Biochemist: The starting design is an antibody Fv against a bacterial putative mRNA interferase, YoeB.

Target: MMIETDKESEEYTFEYTKKYASDIVLHKKSGQKKLLDKIASFLEELSQHPITGTGQVEPLKGYSERNVYSRRIDKKHRLIYEVFEDKKRVALLSAYGHYDE

Starting design: VH: EVQLVESGGVVVQPGGSLRLSCAASGFTFSRYTMSWVRQAPGKGLEWVSLINYDDGSTYYADSVKGRFTISRDNSKNSLYLQMSSLRAEDTALYYCASSRHVTLLPYSLALGVWGKGTTVTVSS VL: DIQMTQSPSSLSASVGDRVTITCQASQVNDDSLNWYQQKPGKAPKLLIYDDWRLRTGVPSRFSGSGSGTDFTFTISSLQPEDIATYYCQQSENGLLTFGPGTKVDIK

This is the structural model for those sequences.
Amino acid sequence: MMIETDKESEEYTFEYTKKYASDIVLHKKSGQKKLLDKIASFLEELSQHPITGTGQVEPLKGYSERNVYSRRIDKKHRLIYEVFEDKKRVALLSAYGHYDE
Amino acid sequence: EVQLVESGGVVVQPGGSLRLSCAASGFTFSRYTMSWVRQAPGKGLEWVSLINYDDGSTYYADSVKGRFTISRDNSKNSLYLQMSSLRAEDTALYYCASSRHVTLLPYSLALGVWGKGTTVTVSS
Amino acid sequence: DIQMTQSPSSLSASVGDRVTITCQASQVNDDSLNWYQQKPGKAPKLLIYDDWRLRTGVPSRFSGSGSGTDFTFTISSLQPEDIATYYCQQSENGLLTFGPGTKVDIK
């Protein structure tokens, strides 16, 4: 029997934090269309398979027991998010700057 | 398969009442904001109402405030529109639609899933 | 209330033509603008969201641009299957507003 993949059986919803939302507005004001397209493609992946996909997905150390990950938007920016598997929810934490900004 | 199926549209007299239903399947209904959108014959799209998934808050177009009530039953994967004090201008095809689509920002509601609609005719 | 206008209200063009539709909001809107296609007798279909973002599976000849109060929808090379009415739409604080629509026909 084939093992069911995350993509086929799961659908996640988002919590848009204030920090993340302000980061998106900042990128919009800066005219960063390609960067915003990359973030949008990440969100499409996150809704189906939040821990796998593009952008060099990495779990972030230093968050104790929290399931916090990053995806590389470009040289300067990362998408930081937290996955709540029991609720099928992804909290979008930030989308501006590199870790330790 | 993701699906929205509306029902309950009939011919009704002015001043009458009617309840529309929308059955959802193929996705986790309780996680999506739901909308009613209507289209009068030969006319454009008009948003009617929505109900948010997280806090259940409701919003209405000015044209229907006080006459229509949107509700949902997540245990039955169903959306409802209770219509009262119906007028001739309420005659339309009523669509059920879902925000089941990923967007960059909150409250940027893009309606990614639509039913085929149910027709309400208000006629004397 | 935010009101939306669209121009033109209708157009006819030949296969292969570039088609441009504009949408104007009465006020600056912080939320994104979306574009829908509705073919005769069918439910609307979301094509473009977040001003320019093409939905998966939508042909690349469709594009969106603009910001603030002025938005543009473009079909770079009109095809016979693009006969439809096109609507812009935005939302603000849980209220959704559609433009009046633009009917596109083939000449």
């Amino acid at each position: 029997m084939m093992i069911e993949t995350d993509k086929e059986s799961e659908e996640y919803t988002f919590e848009y934090t204030k920090k993340y939302a302000s980061d998106i507005v900042l990128h919009k004001k800066s005219g960063q269309k390609k960067l915003l397209d990359k973030i949008a493609s990440f969100l499409e992946e996150l809704s189906q398979h939040p821990i796998t996909g593009t952008g060099q997905v990495e779990p972030l150390k230093g968050y104790s027991e929290r399931n916090v990950y990053s995806r590389r938007i470009d040289k300067k920016h990362r998408l930081i998010y937290e996955v709540f598997e029991d609720k099928k929810r992804v909290a979008l934490l930030s989308a501006y700057g590199h870790y330790d900004e | 398969e993701v699906q929205l199926v509306e029902s309950g549209g009939v011919v009704v007299q002015p001043g009458g009442s009617l309840r529309l239903s929308c059955a959802a399947s193929g996705f986790t209904f309780s996680r999506y904001t739901m909308s009613w959108v209507r289209q009068a014959p030969g006319k454009g799209l008009e948003w009617v109402s929505l109900i948010n998934y997280d806090d259940g808050s409701t919003y209405y177009a000015d044209s229907v405030k006080g006459r229509f009530t949107i509700s949902r039953d997540n245990s039955k994967n169903s959306l409802y529109l209770q219509m009262s004090s119906l007028r001739a201008e309420d005659t339309a095809l009523y669509y059920c639609a879902s925000s089941r689509h990923v967007t960059l920002l909150p409250y940027s509601l893009a309606l990614g899933v639509w039913g085929k609609g149910t027709t309400v005719t208000v006629s004397s | 209330d935010i009101q939306m206008t669209q121009s033109p209200s209708s157009l006819s063009a030949s296969v292969g033509d570039r088609v441009t539709i504009t949408c104007q909001a009465s006020q600056v809107n912080d939320d994104s603008l979306n574009w829908y296609q509705q073919k005769p007798g069918k439910a609307p279909k979301l094509l473009i969201y977040d001003d320019w973002r093409l939905r998966t599976g939508v042909p690349s000849r469709f594009s969106g641009s603009g910001s603030g109060t002025d938005f543009t929808f473009t079909i770079s090379s009109l095809q016979p299957e693009d006969i439809a009415t096109y609507y812009c739409q935005q939302s603000e604080n849980g209220l959704l507003t559609f433009g009046p629509g633009t009917k596109v026909d083939i000449k």

With each chain numbered sequentially, how does it sit?

Structural biologist: Every structure and outcome here comes from computation, not from measured binding. Heavy-chain CDR-H3 lays Val102, Leu104, Leu105 and Pro106 on a largely hydrophobic target patch that includes Tyr16, Ile24, Ile39, Ala40 and Leu43. Light-chain Asp51 pairs with target Lys28, while light-chain Trp52 and Arg53 meet target Asp37. Heavy-chain Arg31, Tyr32 and Arg100 gather around target Glu11.

Biochemist: Light-chain Asp30, in CDR-L1, has no steady target contact. Say whether p.Asp30Tyr raises predicted binding.

Structural biologist: It does. The tyrosine packs against target Val25, Lys28 and Lys29, with a backbone hydrogen bond to Lys28. Its ring probably covers nonpolar helix surface that aspartate leaves unused. This becomes the template, our best design so far.

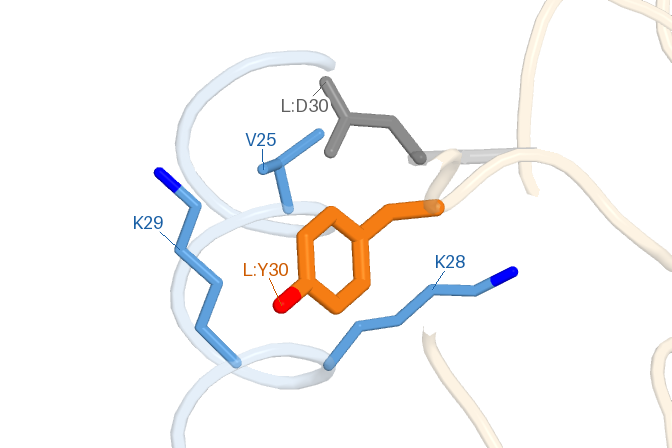
Light-chain p.Asp30Tyr beside target Val25, Lys28 and Lys29, with the old side chain gray, the new one orange and target residues blue. In every panel, a dashed line is a polar contact in that particular model; the discussion ignores those that don't recur across predictions.

Biochemist: Heavy-chain Val113 makes no steady contact, and light-chain Asp51 salt-bridges target Lys28. Is the design a worse binder than the template after heavy-chain p.Val113Ser and light-chain p.Asp51Arg?

Structural biologist: Yes, it is predicted to bind worse. Ser113 stays out of contact, Arg51 only grazes target Lys28, and the pose shifts. Replacing a salt bridge with like charges is the likelier cause. The template stays.

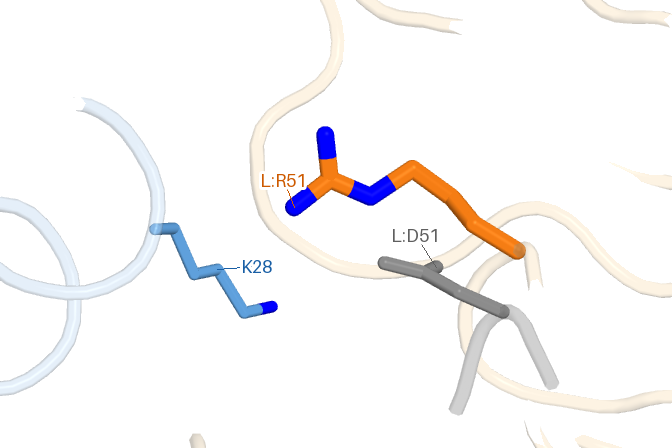
Light-chain p.Asp51Arg with target Lys28.

Biochemist: Heavy-chain Tyr53 rests on target Thr13, and heavy-chain His101 has no steady partner. Can I order p.Tyr53Phe with p.His101Lys without worrying about losing binding?

Structural biologist: On the prediction, yes: binding should improve. Phe53 keeps the Thr13 contact, and Lys101 packs against target Glu11 and Thr13, salt-bridging Glu11. Heavy-chain Arg100 now pairs with target Glu44, which loses its hydrogen bond to light-chain Tyr49. Added positive charge plausibly suits this acidic area, though the edits come together. Both enter the template.

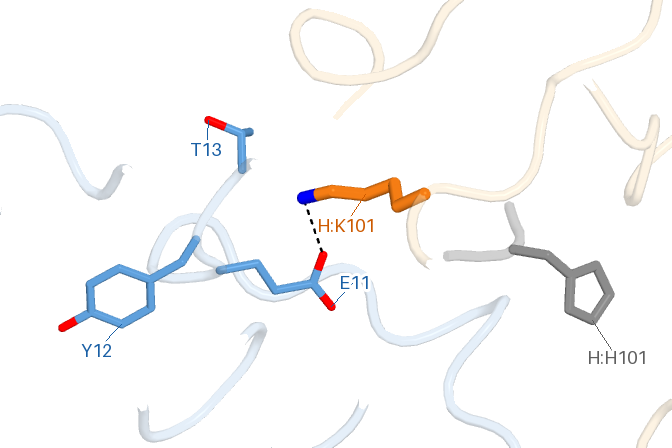
Heavy-chain p.His101Lys with target Glu11, Tyr12 and Thr13.

Biochemist: Heavy-chain Leu104 packs on target Ile24, Leu36, Ile39 and Ala40, with a backbone hydrogen bond to Tyr20. Light-chain Asp31 brushes target Lys28. Are heavy-chain p.Leu104Asn and light-chain p.Asp31Asn tolerated without loss of affinity?

Structural biologist: No, predicted affinity drops. Asn104 keeps the backbone bond but packs only on target Ala40, while Asn31 still brushes Lys28. A small polar amide probably fills this hydrophobic site poorly, although the lost light-chain charge could also matter. Neither is kept.

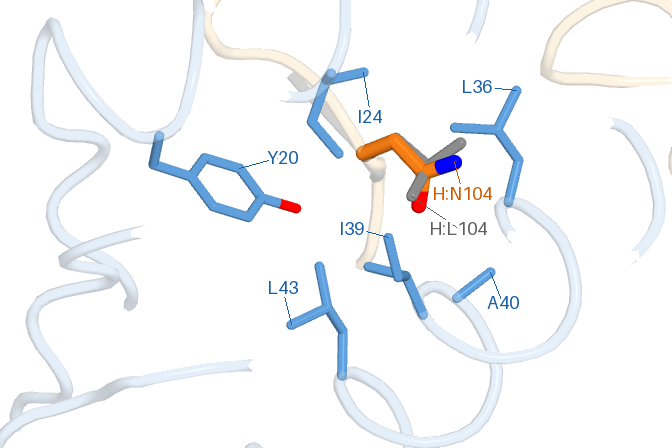
Heavy-chain p.Leu104Asn among target Tyr20, Ile24, Leu36, Ile39, Ala40 and Leu43.

Biochemist: Heavy-chain Phe53 lies on target Thr13, and heavy-chain Leu105 on target Ala21 and Ile24. Say whether p.Phe53Ile with p.Leu105Phe raises binding.

Structural biologist: It doesn't; it lowers modelled binding. Ile53 hardly reaches Thr13, and Phe105 trades Ala21 for target Lys28 while keeping Ile24. Both edits preserve hydrophobicity, so shape is the likely problem, at either position or both. The template stands.

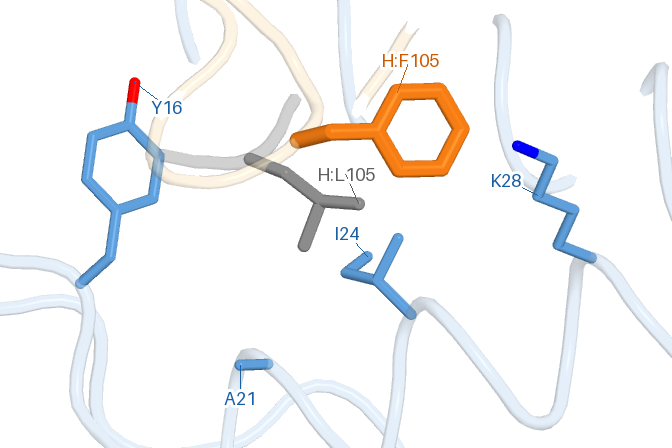
Heavy-chain p.Leu105Phe near target Tyr16, Ala21, Ile24 and Lys28.

Biochemist: In the template, light-chain Ser32 only skims target Lys28. Does p.Ser32Asp make a worse binder?

Structural biologist: Yes, predicted binding is weaker, even though Asp32 gains a salt bridge to Lys28. The contacts don't explain this. Perhaps another carboxylate near light-chain Asp31 and Asp51 costs more in repulsion and desolvation than it returns. Serine stays.

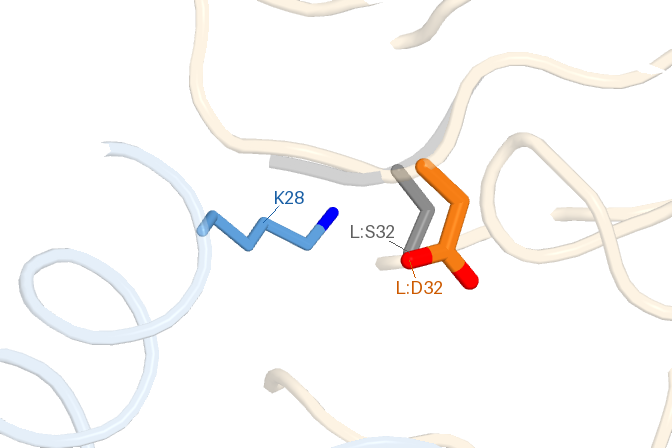
Light-chain p.Ser32Asp with target Lys28.

Biochemist: Heavy-chain Thr103 hydrogen-bonds target Tyr16 through both backbone and side chain. Light-chain Asn93, in CDR-L3, has no steady contact. Can I safely order heavy-chain p.Thr103Leu with light-chain p.Asn93Gly?

Structural biologist: Yes, binding is expected to improve. Leu103 keeps only the backbone bond, and Gly93 has no steady contact. Light-chain Asp31 gains a backbone hydrogen bond to target Lys28, while heavy-chain Val102 leaves target Phe14. The threonine hydroxyl seems dispensable, but the gain has no clear source. Both edits join the template.

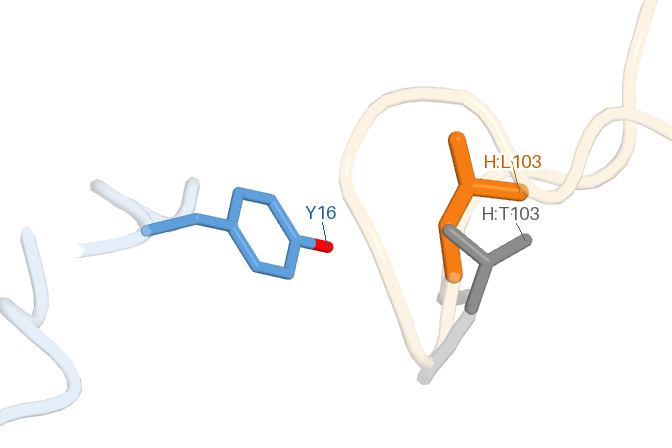
Heavy-chain p.Thr103Leu with target Tyr16.

Biochemist: Light-chain Arg55, in CDR-L2, makes no lasting contact. Is p.Arg55His tolerated without loss of affinity?

Structural biologist: Yes, with predicted affinity about unchanged. Histidine finds no partner either, so the position probably contributes little. The template keeps arginine.

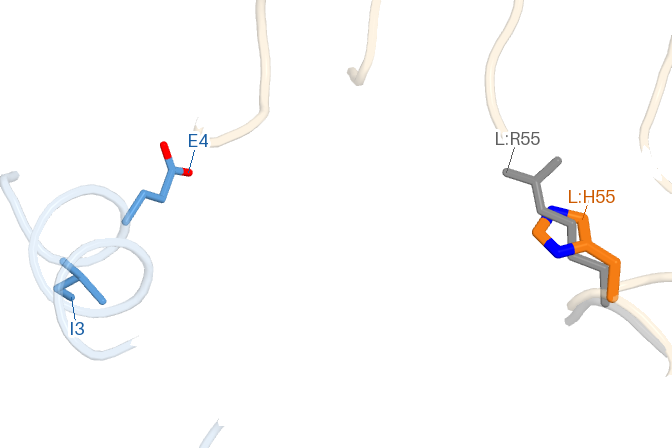
Light-chain p.Arg55His with target Ile3 and Glu4.

Biochemist: Heavy-chain Arg100 salt-bridges target Glu44, and heavy-chain Leu104 now packs on target Ile24, Ile39 and Ala40. Say whether p.Arg100Gly with p.Leu104Tyr raises binding.

Structural biologist: It doesn't; predicted binding falls sharply. Gly100 loses the bridge, and Tyr104 reaches target Leu36 but leaves Ile39. The pose shifts, pulling heavy-chain Val102 off target Leu43 and Glu44, and heavy-chain Phe53 off target Thr13. Lost charge and added bulk could each be responsible. Neither carries forward.

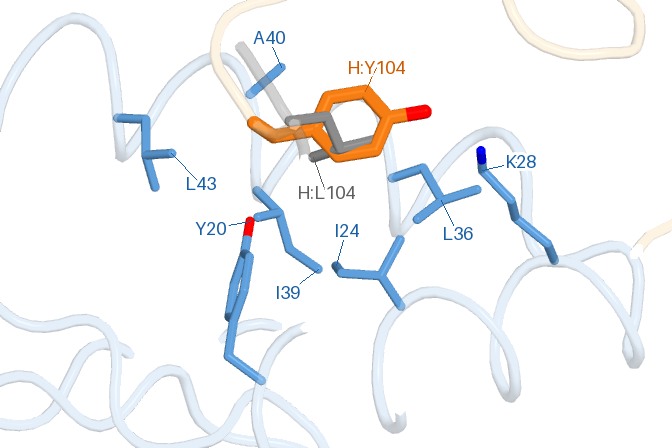
Heavy-chain p.Leu104Tyr among target Tyr20, Ile24, Leu36, Ile39 and Ala40.

Biochemist: Heavy-chain Arg31 now just grazes target Glu11 and Thr13. Light-chain Arg53 salt-bridges target Asp37 and packs on Ala40. Is the design a worse binder after heavy-chain p.Arg31Gly and light-chain p.Arg53Gly?

Structural biologist: Yes, far worse in the prediction. Neither glycine holds a contact, the pose moves, and light-chain Tyr30 slips off target Val25. Arg53 has more to lose, so I suspect it chiefly, though glycines may also loosen both loops. The arginines stay.

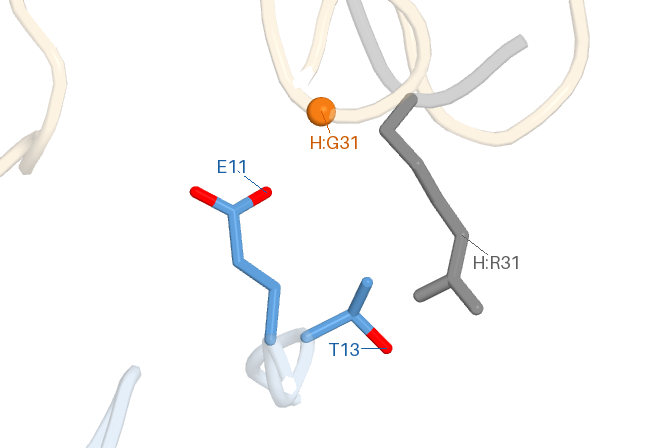
Heavy-chain p.Arg31Gly with target Glu11 and Thr13.

Biochemist: Heavy-chain Arg100 pairs with target Glu44, while light-chain Thr56 has no steady partner. Can I order heavy-chain p.Arg100Glu with light-chain p.Thr56Ser without risking binding?

Structural biologist: No, predicted binding drops steeply. Neither new residue holds a contact, and in the shifted pose heavy-chain Leu104 loses target Ile24. The light-chain edit is conservative, so the likely cause is losing the salt bridge, as with Gly100, here perhaps with repulsion added. The template is unchanged.

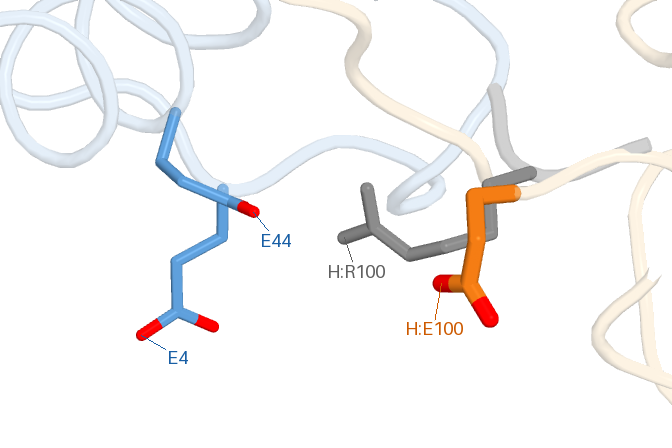
Heavy-chain p.Arg100Glu with target Glu4 and Glu44.

Biochemist: Heavy-chain Val102 packs on target Leu43 and Glu44, and heavy-chain Leu104 on target Ile24, Ile39 and Ala40. Is p.Val102Arg with p.Leu104Tyr tolerated?

Structural biologist: No, much of the modelled affinity is lost. Arg102 merely brushes target Tyr16, and Tyr104 leaves Ile39 for target Lys28 and Leu36. The pose shifts, breaking the heavy-chain Arg100 salt bridge and the heavy-chain Leu103 backbone bond. Larger side chains probably keep the loop from seating. Both are discarded.

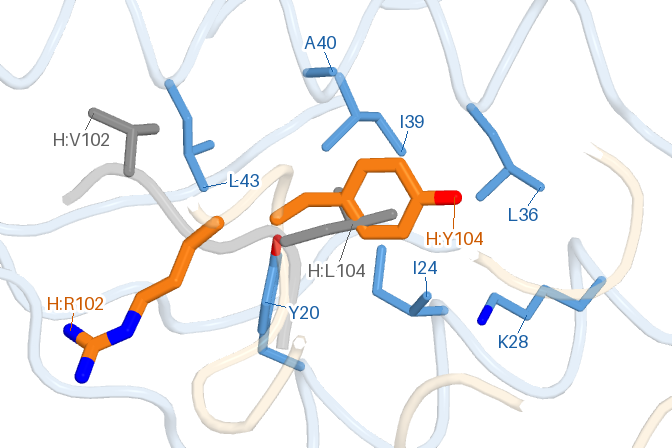
Heavy-chain p.Leu104Tyr and p.Val102Arg with target Tyr20, Ile24, Lys28, Leu36 and Leu43.

Biochemist: From those same template contacts, say whether heavy-chain p.Val102Asp with p.Leu104Phe raises binding.

Structural biologist: It doesn't; predicted binding is much lower. Asp102 swaps its packing for a backbone hydrogen bond to target Tyr16. Phe104 touches target Leu36, Ile39 and Ala40 but loses Ile24 and the Tyr20 bond, and the pose moves. Charge at 102 may suit the patch poorly, and a ring at 104 may misfit even without a hydroxyl. The template holds.

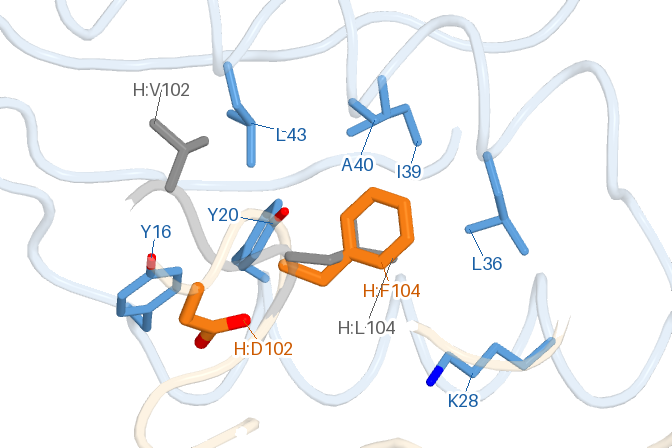
Heavy-chain p.Leu104Phe and p.Val102Asp with target Tyr16, Tyr20, Leu36, Ile39, Ala40 and Leu43.

Biochemist: Heavy-chain Thr28, in CDR-H1, makes no steady contact, and heavy-chain Leu104 sits in its hydrophobic site. Does p.Thr28Gln with p.Leu104Tyr give a worse binder than the template?

Structural biologist: Yes, it is computed to bind far worse. Tyr104 packs on target Ile24, Leu36, Ala40 and Leu43 but again misses Ile39. The pose shifts, and heavy-chain Phe53 and Arg100 lose their partners. Since Gln28 stays out of contact, this is the strongest hint that the ring itself displaces the loop. Neither is kept.

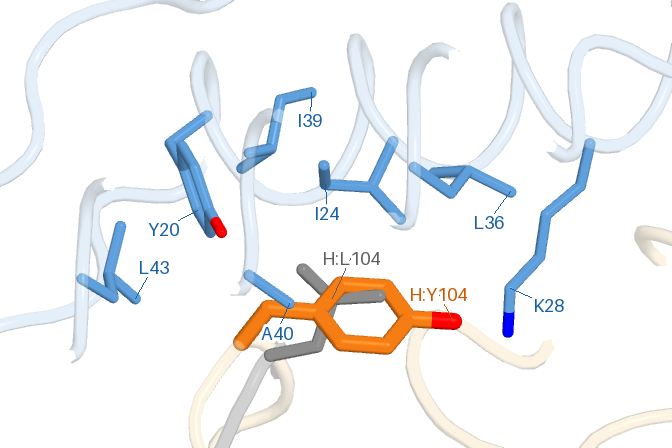
Heavy-chain p.Leu104Tyr with target Tyr20, Ile24, Leu36, Ile39, Ala40 and Leu43.

Biochemist: Heavy-chain Phe53 packs on target Thr13, and light-chain Arg55 has no steady partner. Can I order heavy-chain p.Phe53Tyr with light-chain p.Arg55His without losing binding?

Structural biologist: Yes, predicted binding holds steady. Tyr53 keeps the Thr13 contact, and His55 again finds none. Either ring seems to serve, which suggests that heavy-chain p.His101Lys supplies the earlier gain. The template stays.

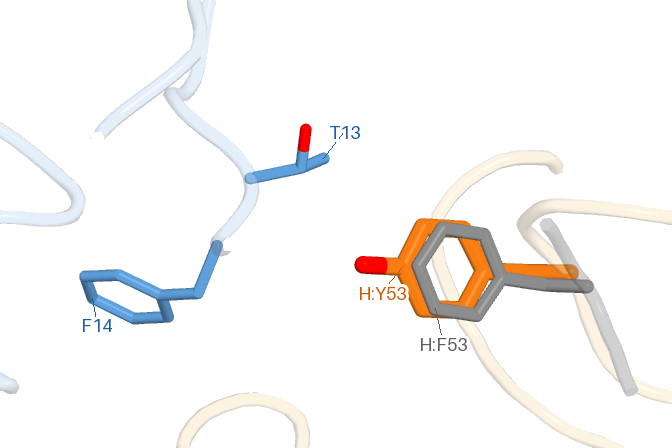
Heavy-chain p.Phe53Tyr with target Thr13 and Phe14.

Biochemist: Neither heavy-chain Tyr32 nor heavy-chain Val113 holds a steady contact in the template. Are p.Tyr32Asn and p.Val113His tolerated without loss of affinity?

Structural biologist: Yes, computed affinity stays about level. Neither replacement engages the target, so both positions appear peripheral in this pose. The template is retained.

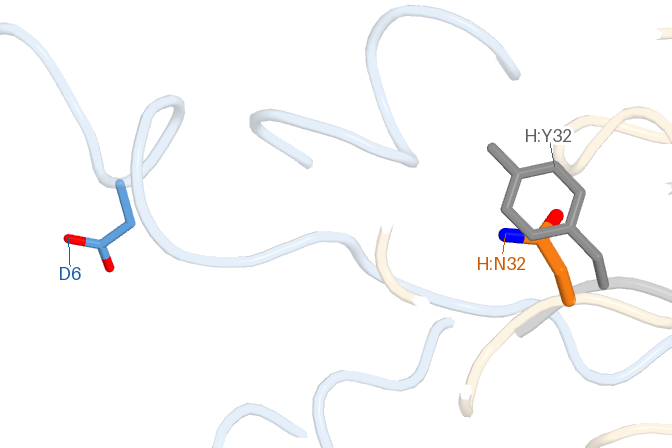
Heavy-chain p.Tyr32Asn with target Asp6.

Biochemist: Which design is best overall?

Structural biologist: The one carrying heavy-chain p.Tyr53Phe, p.His101Lys and p.Thr103Leu with light-chain p.Asp30Tyr and p.Asn93Gly. It is predicted to bind far better than the start, with a confidently modelled interface.

Final design: VH: EVQLVESGGVVVQPGGSLRLSCAASGFTFSRYTMSWVRQAPGKGLEWVSLINFDDGSTYYADSVKGRFTISRDNSKNSLYLQMSSLRAEDTALYYCASSRKVLLLPYSLALGVWGKGTTVTVSS VL: DIQMTQSPSSLSASVGDRVTITCQASQVNYDSLNWYQQKPGKAPKLLIYDDWRLRTGVPSRFSGSGSGTDFTFTISSLQPEDIATYYCQQSEGGLLTFGPGTKVDIK

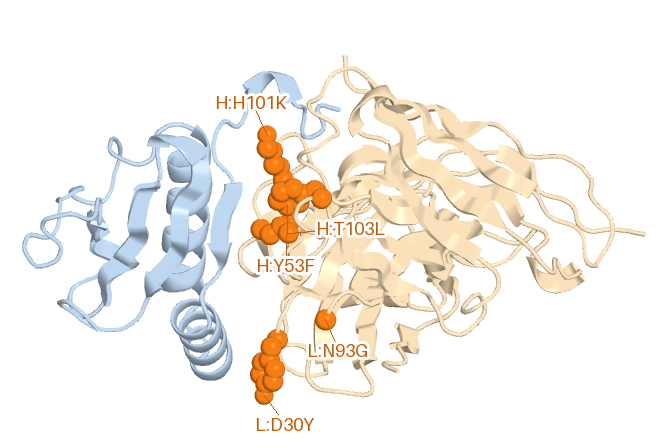
The whole final complex, with the target pale blue, the binder pale orange and side chains that differ from the start as orange spheres.

Biochemist: What does this target want from a binder?

Structural biologist: The predictions favor an aliphatic CDR-H3 tip: heavy-chain Val102 on target Leu43, Leu104 on Ile24, Ile39 and Ala40, and Leu105 on Ala21 and Ile24, with backbone hydrogen bonds to target Tyr16 and Tyr20. Around it they favor matched charges: heavy-chain Arg100 with target Glu44, light-chain Arg53 with target Asp37, and light-chain Asp51 with target Lys28. Heavy-chain Lys101 looks useful, though its Glu11 bridge does not persist in the final model. Aromatic rings suit the rim, at light-chain 30 and 52 and heavy-chain 53.

They disfavor rings or a small polar residue at heavy-chain 104, charge at heavy-chain 102, and removing or reversing those matched charges, although this evidence comes from paired edits. They also disfavor an extra acid at light-chain 32, despite the salt bridge it makes.